Interviewer: What is the target, and where on it does the binder sit?

Designer: It is a DinB family protein from Bacteroidota, possibly just one domain. The site is a largely helical surface, rich in histidines and hydrophobic side chains and bordered by loops. All structures and binding outcomes here are computational estimates, and none has been measured.

Interviewer: The target sequence is: MKIYCQENLNEIKKVLIQLTNDQYAYPSTTLFGATIGQHVRHILEFYQSVFNGLKTKVINYDNRERNLLIETDSAYAIQIIDLINSQLALNIPDESLVLEGNFCAEEGKEMTIQTSFLRELAYCLEHSIHHQALIKVGLLDVNCISYIDETFGLAPATIRYRKICAQ

The starting design, a 75-residue minibinder, is: GSLSAAELQARFRAARAELKELRAEGPDPDVRRSINLVSADFFSTFVEVKQLAEKSGSPSPDAEAQEFYEVYGFR

In silico complex, binder last:
Amino acid sequence: MKIYCQENLNEIKKVLIQLTNDQYAYPSTTLFGATIGQHVRHILEFYQSVFNGLKTKVINYDNRERNLLIETDSAYAIQIIDLINSQLALNIPDESLVLEGNFCAEEGKEMTIQTSFLRELAYCLEHSIHHQALIKVGLLDVNCISYIDETFGLAPATIRYRKICAQ
Amino acid sequence: GSLSAAELQARFRAARAELKELRAEGPDPDVRRSINLVSADFFSTFVEVKQLAEKSGSPSPDAEAQEFYEVYGFR
């Protein structure tokens, strides 16, 4: 699990190294006014929530600390990726955690769910794949689609399917 | 391996239909996980359809993508 998370974050890092801050923070019409940086911040803050939750044994993505510098400064976002990669490299065994949050559009619907560290890392990976597909939309709008390979933002099952069809 | 225009349109419609179905099931955490992978397929297919439309001078399905972006973009 942790190696797949690191590989996925390194694909994001390769893109960020090539972007200017103007491209990173560009309000994209194909992203309906959102920026590549906003999607990157969402990915990274979910990982931060998981590692912070190890201290308290509770993860709540709704209450995550938000740092807008992550979405406006690509070099700072790279520093956060490097920190998360270092945390993923630690030999942390799986452990039981509690997931809290409101998964409804309606207020006051807070839930508590039993989960684990590795299950929440798997969620962060799938959540990242979702946002990478949206980053790809943004890259098209800033004419930087060549900064990624064909597998960027694709689910593993989709990559396997495409390999079969290419044979 | 590039998909044909017809195959891309079929994939786009299939992913859209799946997102509409998952939207109706509500806010279960396991549904949230399925939504992440289905939405990734939808938006990646949108990029391919948009690139093809731009090369051919055809309209792209931006309004359809916007509908799902408003619901799923920042999950």
């Amino acid at each position: 699990m942790k190696i797949y998370c690191q590989e996925n974050l390194n694909e994001i890092k390769k893109v960020l190294i090539q972007l200017t801050n103007d491209q990173y923070a560009y309000p994209s019409t194909t992203l309906f006014g959102a920026t590549i940086g906003q999607h990157v911040r969402h990915i990274l803050e979910f990982y931060q929530s998981v590692f912070n939750g190890l201290k308290t044994k509770v993860i709540n993505y709704d209450n995550r600390e938000r740092n807008l510098l992550i979405e406006t400064d690509s070099a700072y976002a790279i520093q956060i990726i490097d920190l998360i990669n270092s945390q993923l490299a630690l030999n942390i065994p799986d452990e039981s955690l509690v997931l809290e949050g409101n998964f409804c559009a309606e207020e006051g619907k807070e839930m508590t769910i039993q989960t684990s560290f590795l299950r929440e890392l798997a969620y962060c990976l799938e959540h990242s794949i979702h946002h990478q597909a949206l980053i790809k939309v943004g890259l098209l709008d800033v004419n930087c689609i060549s900064y990624i390979d064909e597998t960027f933002g694709l689910a593993p099952a989709t990559i396997r399917y495409r390999k079969i069809c290419a044979q | 391996g590039s998909l044909s225009a017809a195959e891309l349109q079929a994939r786009f419609r299939a992913a859209r239909a799946e997102l509409k179905e998952l939207r109706a099931e509500g806010p279960d955490p396991d549904v949230r996980r399925s939504i992440n992978l289905v939405s990734a397929d939808f938006f990646s297919t949108f990029v391919e359809v948009k690139q093809l439309a731009e090369k051919s001078g055809s309209p792209s399905p931006d309004a359809e993508a916007q509908e799902f972006y408003e619901v799923y973009g920042f999950r």

How do they meet?

Designer: The binder's second helix lies along target residues E126 to L140, while its third helix and tail reach the target's L31, F32 and nearby histidines. Each candidate is compared with the reference, meaning the best design so far.

Interviewer: What does A15S do in the binder's first helix?

Designer: Predicted binding is essentially unchanged. Neither alanine nor serine makes a lasting contact with the target, so the added hydroxyl has no partner there. The reference stays.

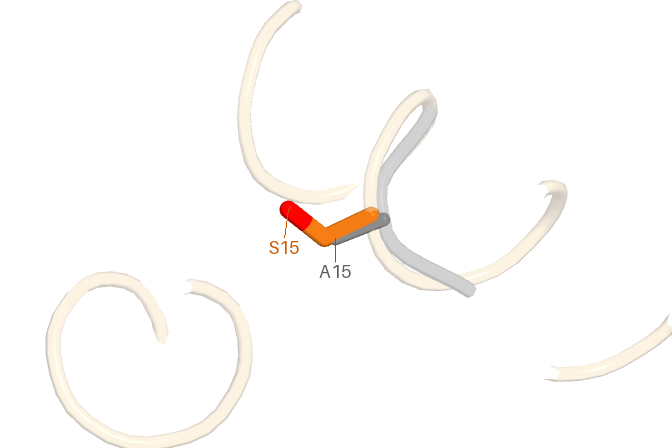
A15S, with no target residue near enough to draw; close-ups show the old side chain in gray, the new in orange and target residues in blue. Throughout, dashed lines are the polar contacts of just the one model drawn; the description keeps to bonds found in a majority of the models.

Interviewer: What about R32K in the second helix with Y69F in the third?

Designer: The pair is predicted to bind about as well, and is not kept. Lysine rests against the target's F103 as arginine does. Phenylalanine gives up the tyrosine's hydrogen bond to target H39, but stays against L31, F32 and L134 and adds T30 and V137. The extra packing may offset the lost bond.

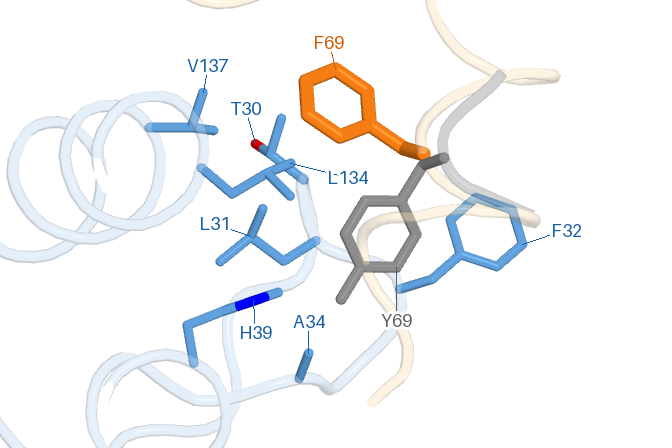
Y69F among target residues including L31, F32, H39, L134 and V137.

Interviewer: And E70K with Y72F, both in the third helix?

Designer: Together they are predicted to strengthen binding, and this becomes the reference. The glutamate has no steady contact, whereas K70 lies against the target's F32, a ring that suits lysine's long carbon chain. Position 72 keeps its hydrogen bond to target H130, which uses the backbone and needs no hydroxyl. The binder's F43 also gains contact with target V137. Neither substitution can take the credit alone.

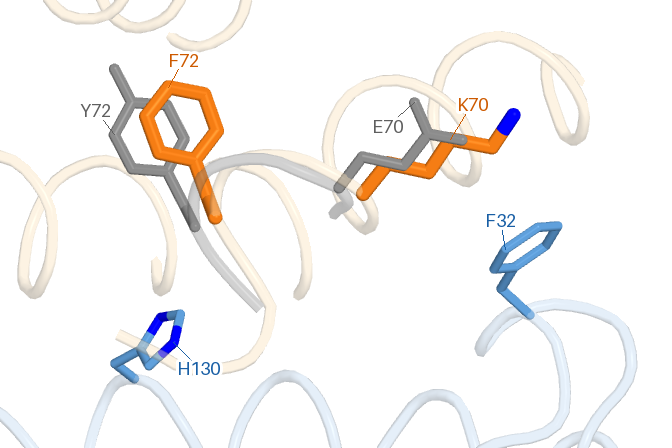
Y72F and E70K with target residues F32 and H130.

Interviewer: How does F43N fare, midway along the second helix?

Designer: It is predicted to bind far worse. The phenylalanine covers the target's A133, L134 and V137, while asparagine reaches only A133. The binder shifts, and its S39 loses a hydrogen bond to target H130. A small polar amide seems a poor cover for this hydrophobic patch.

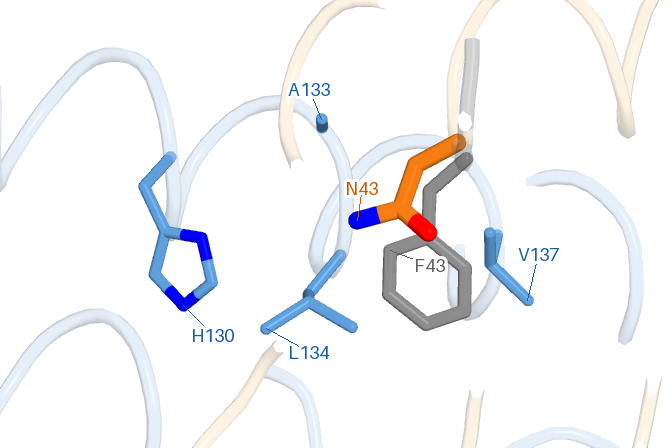
F43N beside target residues H130, A133, L134 and V137.

Interviewer: What happens one turn earlier, with A40L?

Designer: Predicted binding weakens sharply, and the candidate has no reliable placement on the target. Alanine sits against the target's I129, probably with too little room for leucine, though that is an inference without a trustworthy structure.

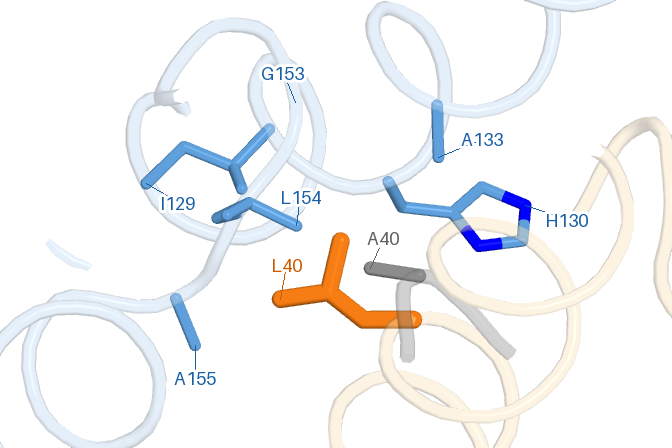
A40L with target residues including I129, H130 and A133.

Interviewer: And R33I, near the start of that helix?

Designer: That is predicted to weaken binding. It removes a positive charge close to the target's R119, and isoleucine touches target Y123, so the local contacts do not explain the loss. Arginine may be better suited to the nearby target E126, with which it forms a salt bridge in the starting design.

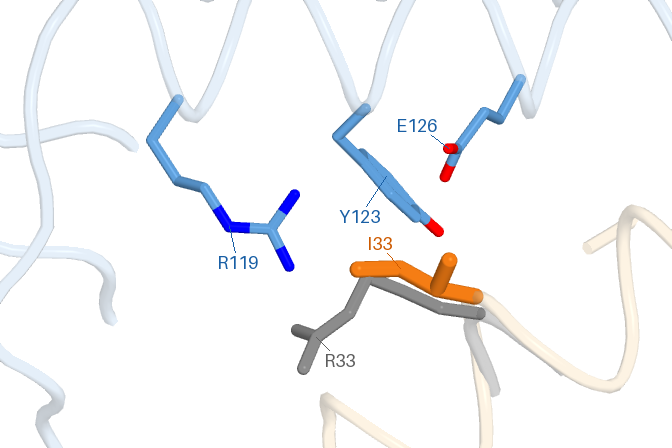
R33I with target residues R119, Y123 and E126.

Interviewer: What about G1A at the binder's N-terminus, plus P29L in the second helix?

Designer: This candidate is predicted to bind worse. Alanine settles against the target's A166, which glycine only grazes. Proline contacts target F103 and I113, whereas leucine keeps only I113. Proline's rigid ring may also help shape the start of the helix, but the pair alone cannot assign the cause.

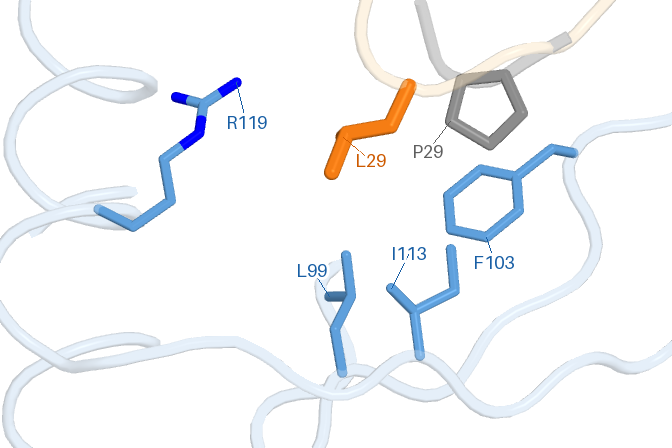
P29L near target residues L99, F103, I113 and R119.

Interviewer: What does G1A do by itself?

Designer: It makes no appreciable difference to predicted binding, despite touching target A166 and adding a backbone hydrogen bond to target E150. That points to P29L as the costly half of the pair. Neither is carried forward.

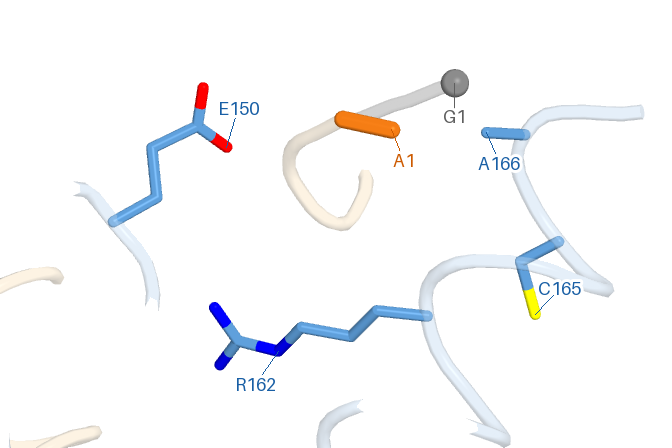
G1A with target residues E150, R162, C165 and A166.

Interviewer: How about E48D in the second helix with G73D in the tail?

Designer: They are predicted to weaken binding greatly. D48 preserves the salt bridge to the target's R162. At position 73, however, the backbone hydrogen bond to target H130 disappears, and aspartate only brushes target H42 and H131. Glycine may allow a close approach that a side chain prevents, although the two substitutions are not separated.

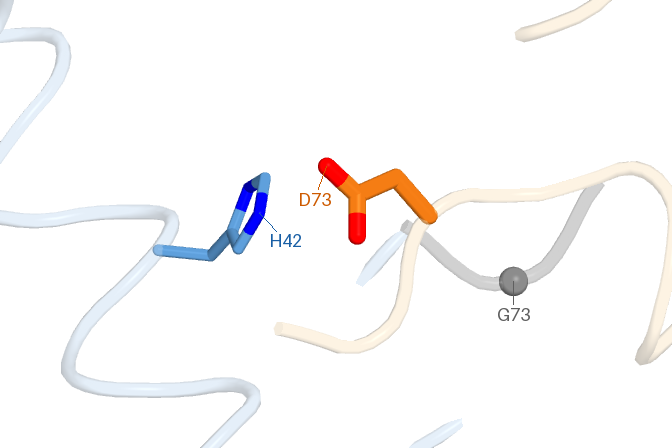
G73D near target H42, with the old binder laid onto the new pose.

Interviewer: And Q51F, farther along the second helix?

Designer: Binding is predicted to be worse. Glutamine lies against the target's L140, but the ring hardly reaches it, and the binder's F43 loses contact with target V137. A rigid ring seems to fit here less well than a flexible chain, even beside a hydrophobic partner.

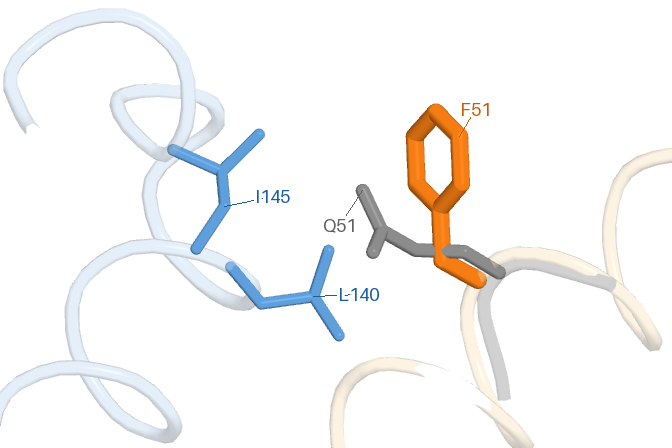
Q51F with target residues L140 and I145.

Interviewer: What if Y69F is paired with N36R in the second helix?

Designer: The prediction is for much weaker binding. Asparagine nestles against the target's E126 and H130, while arginine leaves both for target Y123 and forms no salt bridge with the glutamate. F69 again trades the target H39 hydrogen bond for extra packing. Since Y69F is tolerated alongside R32K, N36R is the likelier cause, though the background differs.

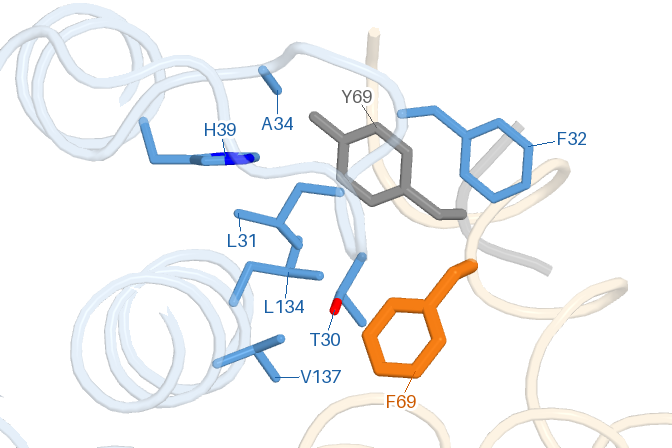
Y69F with target residues including T30, L31, F32, H39 and L134.

Interviewer: What comes of F43L with V47I, a helical turn apart?

Designer: This pair is predicted to bind far worse, with no dependable pose from which to read new contacts. In the reference, F43 covers the target's A133, L134 and V137, and V47 meets its K136 and V137. Both replacements are hydrophobic, so shape probably matters too, but either could be responsible.

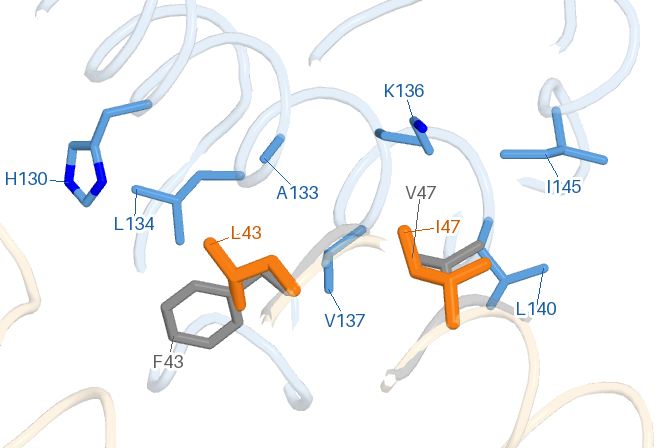
F43L and V47I with target residues including A133, L134, K136 and V137.

Interviewer: And F74M in the tail?

Designer: Predicted binding holds about level, so the reference stays. Methionine keeps the contacts with the target's H39 and H42 while giving up A34 and Q38, and the binder's R75 gains one with target H130. A flexible hydrophobic chain can apparently stand in for this ring.

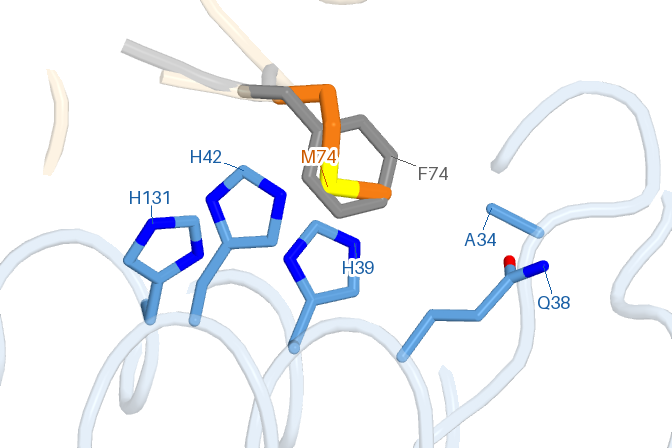
F74M with target residues including A34, Q38, H39 and H42.

Interviewer: What does K70Y do in the third helix?

Designer: It is predicted to weaken binding. Tyrosine makes only glancing contact with the target's F32, where lysine lies against the ring. The binder's Q66 also loses its hydrogen bond to the backbone of target T29. Lysine's flexibility may suit this spot, but the result does not show that a positive charge is needed.

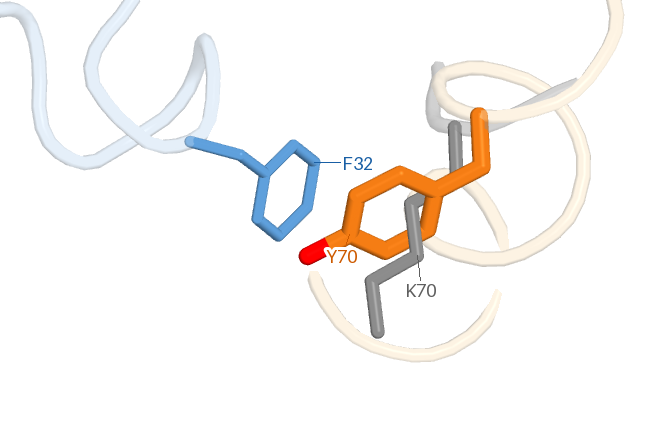
K70Y beside target F32.

Interviewer: And F68L, in the same helix?

Designer: It is predicted to bind better and becomes the reference. Neither side chain holds a contact with the target. Elsewhere, the binder's Q66 gains target F32 and its R33 no longer sits close to target R119, while binder P29 loses target F103 and binder R11 loses a hydrogen bond to target T158. These mixed changes give no clear explanation, though leucine may alter how the binder's helices settle together.

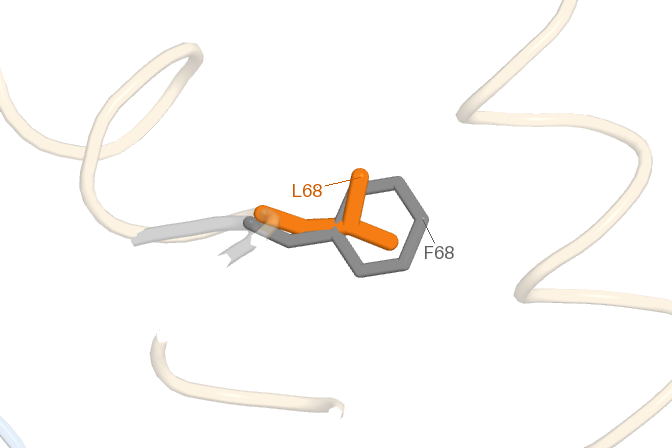
F68L, with no target residue near enough to draw.

Interviewer: Which design comes out best overall?

Designer: The one carrying F68L, E70K and Y72F. It is predicted to bind better than the starting design, and its interface is modelled with confidence. Its sequence is: GSLSAAELQARFRAARAELKELRAEGPDPDVRRSINLVSADFFSTFVEVKQLAEKSGSPSPDAEAQELYKVFGFR

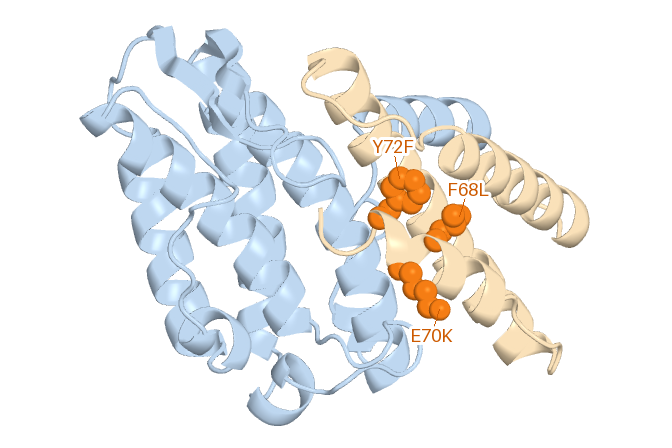
The final complex, with the target in pale blue, the binder in pale orange and side chains that differ from the start as orange spheres.

Interviewer: So what does this target want from a binder?

Designer: The predictions favor a closely fitted second helix, with small A40 against the target's I129, aromatic F43 over its A133 and L134, and V47 beside its K136 and V137. Around that core, binder S39 and S44 hydrogen-bond to target H130 and K136, and binder E48 pairs with target R162. The binder's P29, R33, compact N36 and flexible Q51 are also best retained.

In the third helix and tail, they favor leucine at 68, an aromatic ring at 69, and lysine at 70 against target F32, accompanied by F72. Glycine at 73 appears to help the backbone reach target H130, and position 74 accepts phenylalanine or methionine. They argue against bulk at 40, a small polar residue at 43, and aromatic replacements at 51 or 70. Arginine at 36 and aspartate at 73 also look risky, though each appears only in a pair.